Changing a nanobody against a bacterial transcriptional regulator

The target was a bacterial winged helix-turn-helix transcriptional regulator. Its site was mostly helical, a hydrophobic patch bordered by charged residues.

Target sequence: MDTSPPDRAAVAIEQWRRERPDLDLLPMSVLGRFAEVAHLIARDHINPLFARMGLQQGEFDVLATLRRAGAPYALTPTVLYTALMISSGGMTSRLDRLARAGLIERQAHPEDRRAVQVALTPEGLRLIDGMMAPHVENQRTALAALSLAEQQELNRLLTSLVAGLSGGAQPETSPDMPTETPSSAPHHPRTTRPRKGTT

Starting nanobody: QVQLQESGGGLVQPGGSLRLSCAASGRTFSSNFVSWFRQAPGKEREFVAVASWKYDVTFYADSVQGRFTVSRDDAKNTVYLQMNSLKPEDTAVYYCAIPKGWTSSDADYYWGQGTQVTVSA

Predicted starting complex, target first:
Amino acid sequence: MDTSPPDRAAVAIEQWRRERPDLDLLPMSVLGRFAEVAHLIARDHINPLFARMGLQQGEFDVLATLRRAGAPYALTPTVLYTALMISSGGMTSRLDRLARAGLIERQAHPEDRRAVQVALTPEGLRLIDGMMAPHVENQRTALAALSLAEQQELNRLLTSLVAGLSGGAQPETSPDMPTETPSSAPHHPRTTRPRKGTT
Amino acid sequence: QVQLQESGGGLVQPGGSLRLSCAASGRTFSSNFVSWFRQAPGKEREFVAVASWKYDVTFYADSVQGRFTVSRDDAKNTVYLQMNSLKPEDTAVYYCAIPKGWTSSDADYYWGQGTQVTVSA
């Protein structure tokens, strides 16, 4: 008998199997484990490290986005919230906290006197540059249960999934292009329309 | 301008101990992240440890966890790598480094010249 406690996704899948033995539960199992892994990594690795550096959730992403923009490490709030796909209110709160911490500053836009842009301070630049090594090592620790080969295969699978989810408007320029799956809906053997007609 | 100098390398038998030093000029360690790397002959440079005392952060590579400890002496502006329970696999040139960019590229660090550690029976 296995004395290890099952993960939360495993518990839910076993309950569903008992209540709905007619269902193919693999997609639910996979997505449940995605959610659980993301939660555990954030709770046990990402958030504790960022808290030691005085950063709340989402604030690292602001610093990293400014850093990636290249010198002078400055962007407008509109560009930032677009890049991070968050609301303007959520962005304002993050910018206020980062400014109080001395990691960013607001400055006049060089090409529009009425516009404001956000820039890394020298301390903000030193923090984001210096924290990358510990951040990467923390991520390696979080993935340590997987071998390097397993991490590479997981990355390949996740890359394929992202492409499929993002490629709903894939160009149909290749005569051998695989037919898009319209959704996660199961295929019906007797009535499934051939995907050849979607080329 | 930052200059780093490692010292304290040498020959030691398996199971032995050695303490490496990294002295810096031009910047204090109290406000920085500092890293240790090593490079064995014919192999790529590999991460050993990173620390920041400002943020109370320390990470070690899995291969050295529990055997190596990073510490500092602010009065001397010096960082130490205490290496215990040394194994032949720890044989390498050891480097200390301070980031000056955010990638892992050699160009994004200030580097010391390195100190040789050899672990052999």
């Amino acid at each position: 008998m296995d004395t290890s406690p099952p993960d939360r996704a495993a518990v839910a899948i076993e309950q569903w199997r008992r209540e709905r033995p007619d269902l193919d539960l693999l997609p639910m199992s996979v997505l449940g484990r995605f959610a659980e892994v993301a939660h555990l990594i954030a709770r046990d690795h990402i958030n504790p490290l960022f808290a030691r550096m005085g950063l709340q959730q989402g604030e690292f992403d602001v610093l990293a986005t400014l850093r990636r923009a290249g010198a002078p490490y400055a962007l407008t709030p509109t560009v930032l919230y677009t890049a991070l796909m968050i609301s303007s209110g959520g962005m304002t709160s993050r910018l206020d906290r980062l400014a109080r911490a001395g990691l960013i500053e607001r400055q006049a836009h060089p090409e529009d006197r009425r516009a404001v842009q956000v820039a890394l301070t020298p301390e903000g630049l030193r923090l984001i540059d210096g924290m990358m090594a510990p951040h990467v090592e923390n991520q390696r620790t979080a993935l340590a249960a997987l071998s390097l080969a397993e991490q590479q295969e997981l990355n390949r699978l996740l890359t394929s999934l992202v492409a499929g989810l993002s490629g709903g408007a894939q160009p149909e320029t290749s005569p051998d292009m695989p037919t898009e799956t319209p959704s996660s809906a199961p295929h019906h053997p007797r009535t499934t329309r051939p995907r050849k007609g979607t080329t | 301008q930052v200059q780093l100098q490692e010292s304290g390398g040498g020959l030691v038998q398996p199971g032995g101990s050695l303490r490496l030093s990294c002295a810096a000029s031009g910047r204090t360690f109290s406000s920085n992240f500092v890293s240790w790397f090593r490079q064995a002959p014919g192999k790529e440079r590999e991460f050993v440890a990173v620390a920041s005392w400002k943020y109370d952060v320390t990470f070690y590579a899995d291969s050295v966890q529990g055997r190596f400890t990073v510490s500092r002496d602010d009065a001397k502006n010096t960082v130490y790598l205490q290496m215990n329970s040394l194994k032949p696999e720890d044989t390498a040139v050891y480097y200390c480094a301070i980031p000056k960019g955010w990638t892992s590229s050699d160009a994004d660090y200030y580097w010391g010249q390195g100190t040789q550690v050899t672990v052999s029976a």

All structures and binding outcomes here were computed, with no measurements behind them. Numbering runs sequentially along each chain, not by an antibody scheme.

Initially, binder F33 in CDR1 and Y55, V57 and F59 in CDR2 covered the patch around target L49, M53, L127, M131 and P134, while binder W102 in CDR3 lay against target R67, I128, M132 and their neighbors. Each candidate was made from the template, the best design so far.

1. What F to S at position 29, G to S at position 101 and W to R at position 102 produced was far weaker predicted binding. Binder F29 had made no steady contact, G101 had grazed target R67 and D129, and W102 had packed broadly. Arginine may have been repelled by target R67, but no reliable complex emerged to show this.

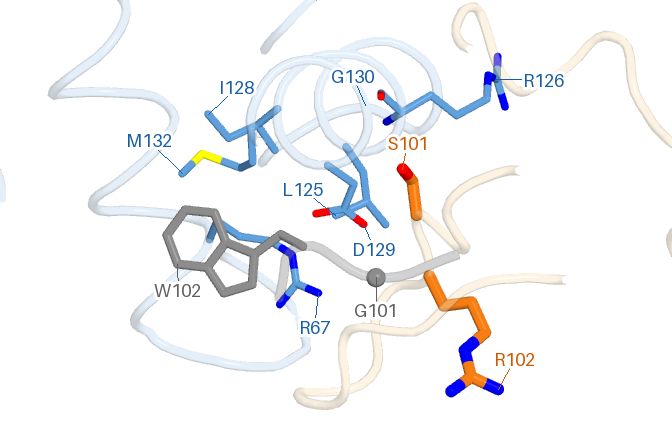
Binder W to R at position 102 and G to S at position 101 near target R67 and D129, with old side chains gray, new ones orange and target residues blue. Throughout, dashed lines are the polar contacts of just the one model drawn; the description keeps to bonds found in a majority of the models.

2. With V to F at position 57 and D to Y at position 106, predicted binding came out weaker than for the template. Binder F57 reached target M53 and M131 but left P134, and position 106 stayed out of contact. The binder shifted, losing its F33 contact with target P134 and its W102 contact with target A64. Neither change could be blamed alone.

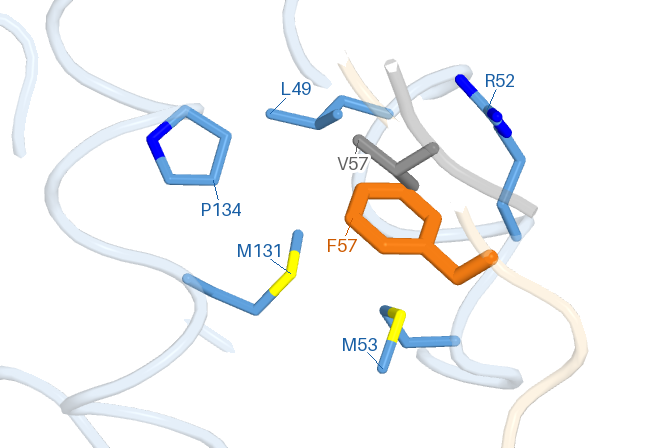
Binder V to F at position 57 among target L49, R52, M53 and M131.

3. The bottom line on N to E at position 32 and T to S at position 103 was much poorer predicted binding. Neither original residue had touched the target steadily, and the candidate could not be placed reliably, so the contacts offered no explanation.

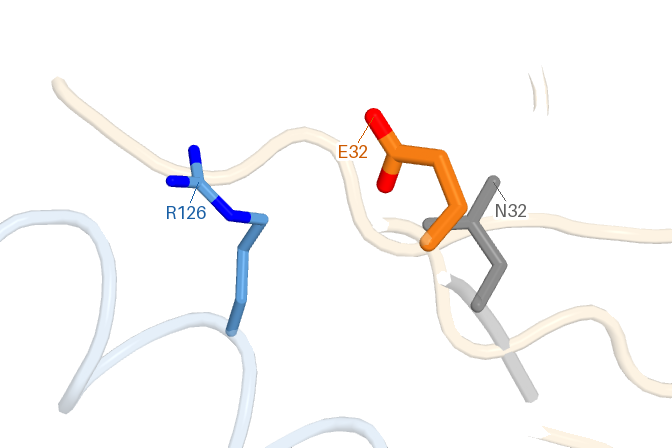
Binder N to E at position 32 with target R126.

4. There was reason to expect that F to I at position 33, V to I at position 50 and D to E at position 56 made binding far weaker. Binder F33 had spanned the hydrophobic patch, V50 had met target P134, and D56 had formed a backbone hydrogen bond with target R52. No dependable arrangement remained, perhaps because branched isoleucine could not replace the flat ring.

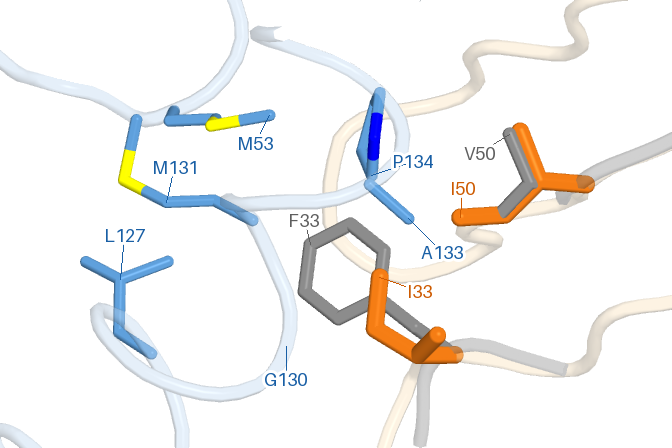
Binder F to I at position 33 and V to I at position 50 near target M53, M131 and P134.

5. For binding to the target, F to L at position 33, F to L at position 59 and P to T at position 99 were predicted to be very harmful. Binder F59 had rested on target L49, P134, E137 and N138, and binder P99 on target G130. Placement became uncertain, suggesting that the leucines, though hydrophobic, may have covered too little surface.

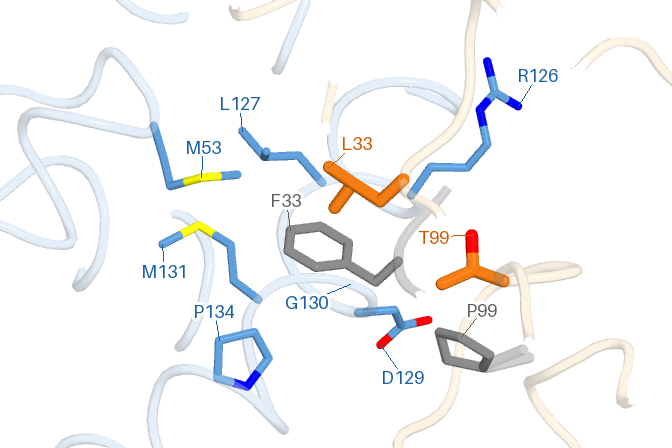
Binder F to L at position 33 and P to T at position 99 near target L127, G130 and M131.

6. Our calculations indicated that V to K at position 50 and W to F at position 102 strongly disfavored complex formation. No trustworthy structure resulted. Lysine plausibly brought an unpaired charge to where valine had met the nonpolar ring of target P134, although the change at 102 could also have contributed.

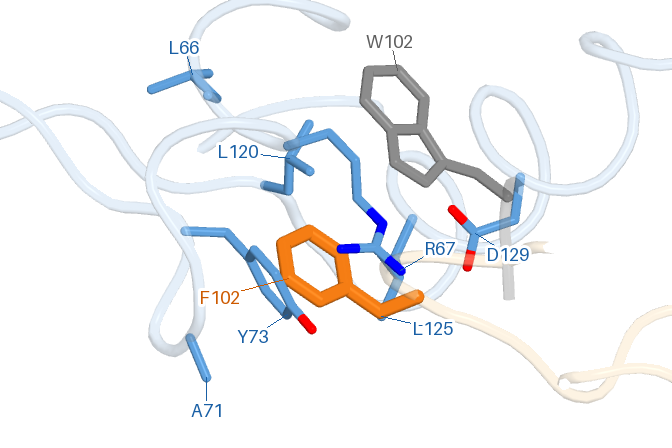
Binder W to F at position 102 near target R67, Y73 and D129.

7. What F to S at position 33, Y to H at position 55 and F to M at position 59 produced was much weaker modelled binding, with no settled orientation. Binder Y55 had covered target M53 and L127 and hydrogen-bonded to E123. Replacing all these rings probably stripped too much packing from the patch.

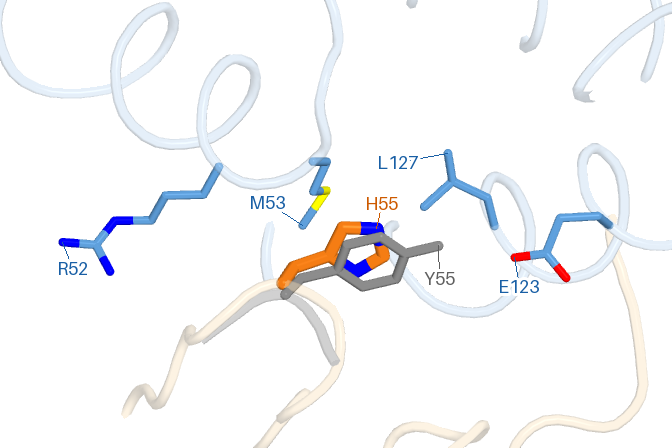
Binder Y to H at position 55 near target M53, E123 and L127.

8. With V to F at position 57, G to Y at position 101 and W to T at position 102, predicted binding came out stronger than for the template. In a shifted complex, binder F57 reached target M53 and M131, and binder Y101 lay along target L125, R126 and D129. Binder T102 traded tryptophan's broad packing for a backbone hydrogen bond to target Y73. Since F57 had also appeared in the weaker candidate 2, the remodelled CDR3 seemed the likelier source of the gain. This candidate became the template.

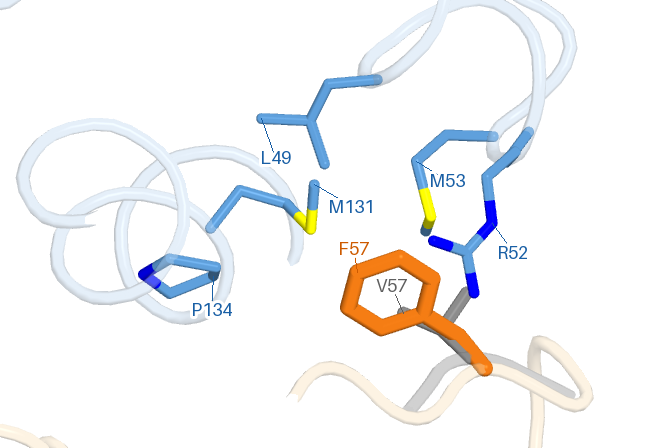
Binder V to F at position 57 beside target L49, M53, M131 and P134.

9. The bottom line on F to I at position 59 and D to I at position 108 was far poorer computed binding, without a credible complex. Binder D108 had lacked steady contacts, so suspicion fell on losing the ring against target L49 and P134.

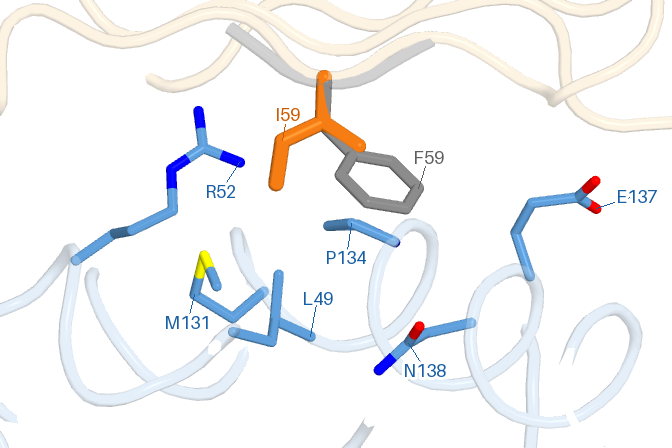
Binder F to I at position 59 near target L49, P134, E137 and N138.

10. There was reason to expect that F to I at position 57, Y to L at position 101 and A to Y at position 107 made binding much weaker. The binder's position was unresolved. Its A107 had only brushed target R67, so tyrosine may have crowded that spot, or the branched replacements may have fitted poorly where rings had lain.

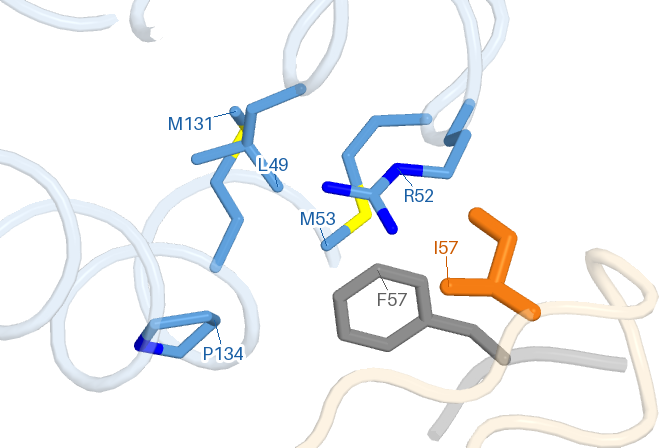
Binder F to I at position 57 near target L49, R52 and M53.

11. For binding to the target, N to E at position 32 and D to N at position 108 were predicted to be beneficial, and both were carried forward in a new template. Neither position held a steady contact before or after, but binder T103 now met target Y73, hinting at an indirect effect on CDR3. E32 had also been in candidate 3, so its surroundings or accompanying change apparently mattered.

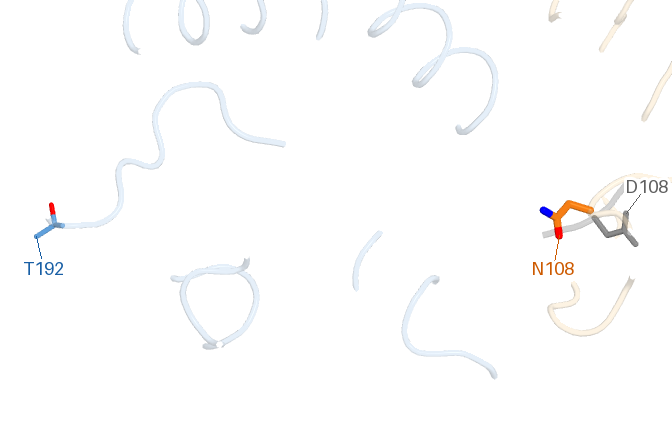
Binder D to N at position 108 with target T192.

12. Our calculations indicated that S to D at position 31, F to W at position 33 and F to Q at position 57 disfavored complex formation. Binder position 31 still only skimmed target R126, and W33 lost packing against that arginine. Binder Q57 hydrogen-bonded to target R52 but gave up L49, M131 and P134, while binder F59 left target E137 and N138. The polar bond apparently did not repay the lost packing.

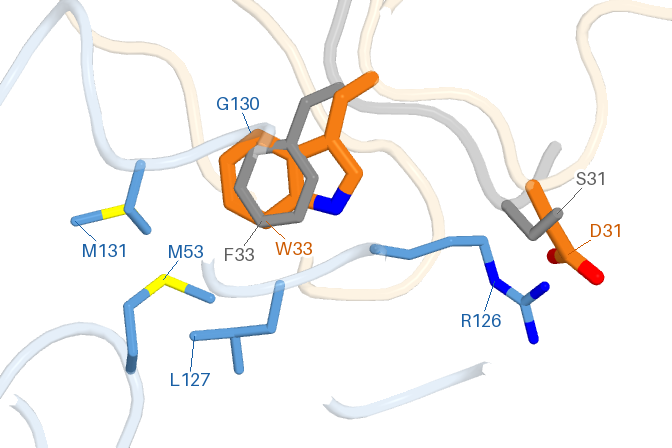
Binder F to W at position 33 and S to D at position 31 near target M53, R126 and L127.

13. What F to V at position 57 and Y to G at position 101 produced was essentially unaltered predicted binding, and the template was kept. Binder V57 still reached target M53 and M131. Binder G101 made only glancing contact, but P99 picked up target R126. Both changes restored starting residues, so these rings together seemed dispensable once E32, T102 and N108 were present.

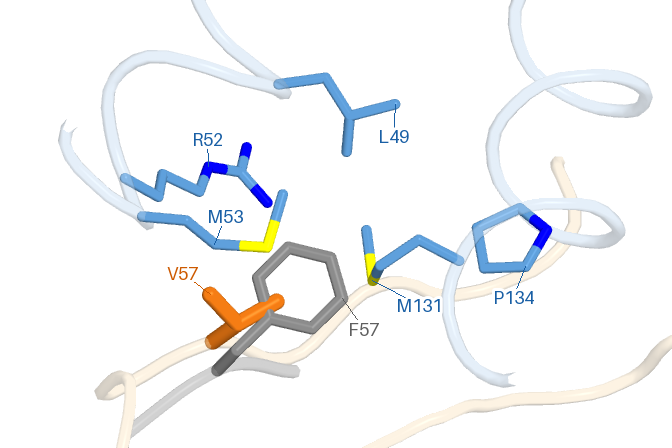
Binder F to V at position 57 near target R52, M53 and M131.

14. With F to Y at position 33, F to W at position 59 and T to I at position 103, predicted binding came out far weaker than for the template. Binder W59 gained target P48 and a hydrogen bond to N138 but lost E137. Binder Y33 and F57 both lost target M131, and binder I103 met target A71 instead of Y73. The larger aromatics may have disturbed the fit over the patch.

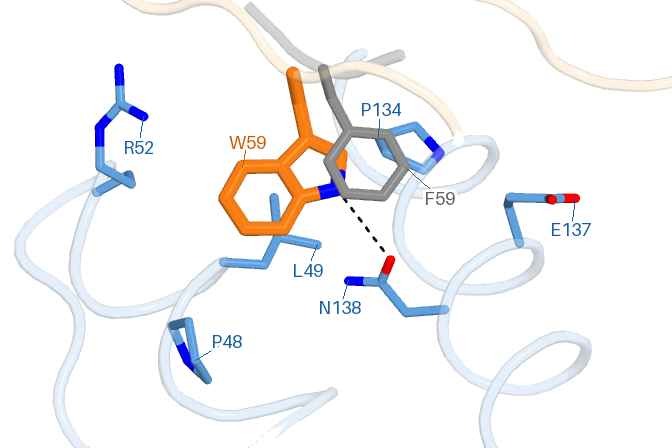
Binder F to W at position 59 near target P48, L49 and N138.

15. The bottom line on F to R at position 33, Y to H at position 101 and T to V at position 103 was much poorer expected binding. No convincing complex was found. A likely cause was arginine's charge, introduced where phenylalanine had covered hydrophobic target M53, L127 and M131, beside positive R126.

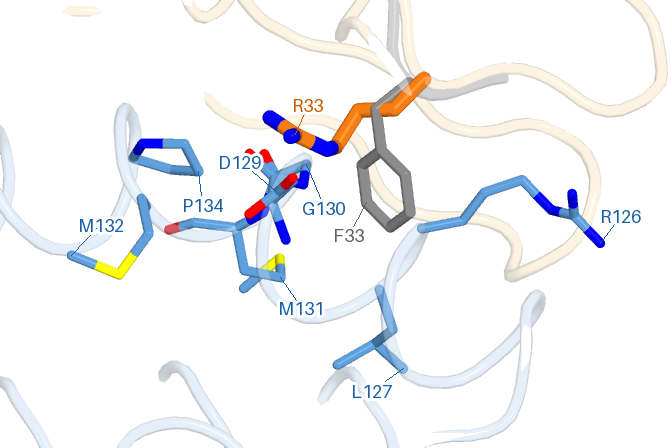
Binder F to R at position 33 near target R126, L127 and M131.

16. There was reason to expect that T to N at position 58 and Y to F at position 109 made binding weaker. Binder N58 kept the backbone hydrogen bond to target R52, and position 109 remained peripheral. The cost may have been indirect, as binder Y101 and T103 lost their packing against target D129 and Y73, respectively.

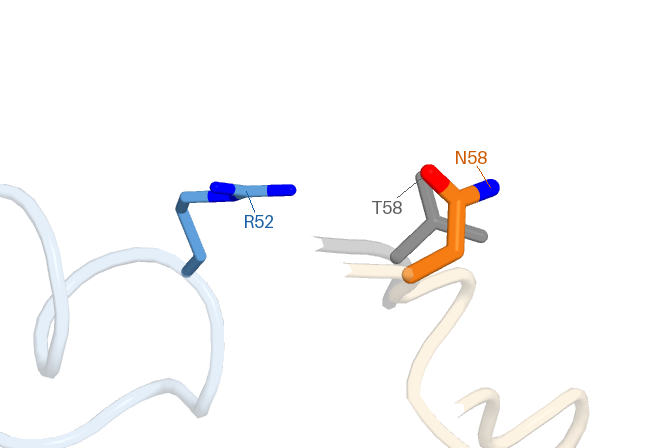
Binder T to N at position 58 with target R52.

17. For binding to the target, Y to V at position 101 and Y to M at position 109 were computed to be very harmful. Binder V101 held no steady contact, and binder T103 left target Y73. Binder M109 met target A51 and R52, whereas tyrosine had grazed A133, suggesting that the shifted complex had displaced CDR3.

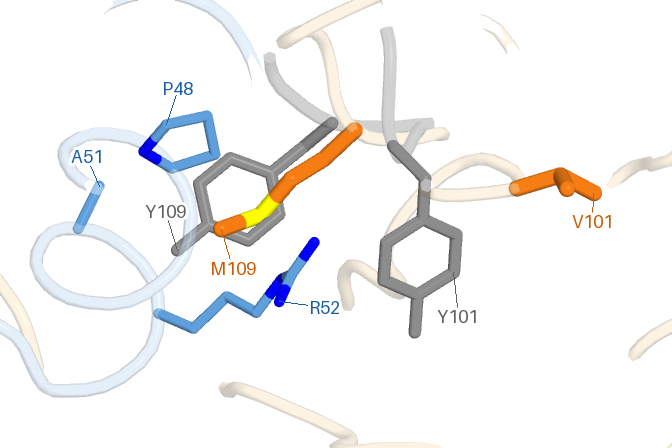
Binder Y to V at position 101 and Y to M at position 109, with target P48, A51 and R52.

The best design was candidate 11, predicted to bind far better than the start. It carried N to E at position 32, V to F at position 57, G to Y at position 101, W to T at position 102 and D to N at position 108.

Final sequence: QVQLQESGGGLVQPGGSLRLSCAASGRTFSSEFVSWFRQAPGKEREFVAVASWKYDFTFYADSVQGRFTVSRDDAKNTVYLQMNSLKPEDTAVYYCAIPKYTTSSDANYYWGQGTQVTVSA

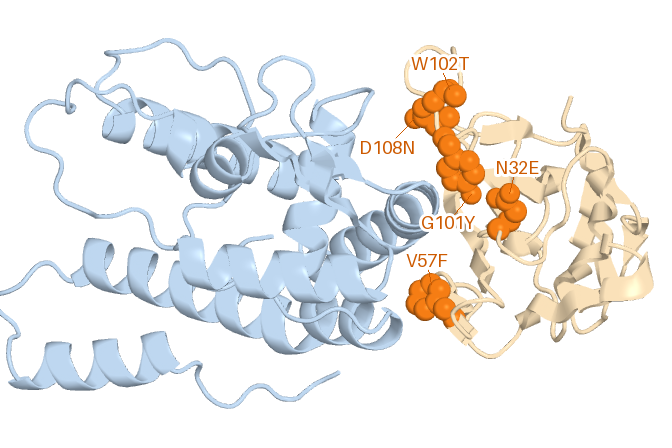
The final complex, with the target pale blue, the binder pale orange and side chains differing from the start as orange spheres.

The predictions favored a binder with phenylalanine at position 33, over target M53, L127 and M131, and at position 59, against target L49 and P134. Every candidate replacing either ring fared worse, although always alongside other changes. Around this core, the favored design kept binder V50 against target P134, binder K54 and Y55 bonding to target E123, and a hydrophobic residue at binder position 57, where phenylalanine or valine could serve.

In CDR3, the predictions favored threonines at 102 and 103, near target R67 and Y73, with tyrosine or glycine at 101, accompanied by binder E32 and N108 outside the contact surface. They argued against charges at binder positions 33 and 50, against resizing the core rings, and against trading hydrophobic coverage for an extra hydrogen bond.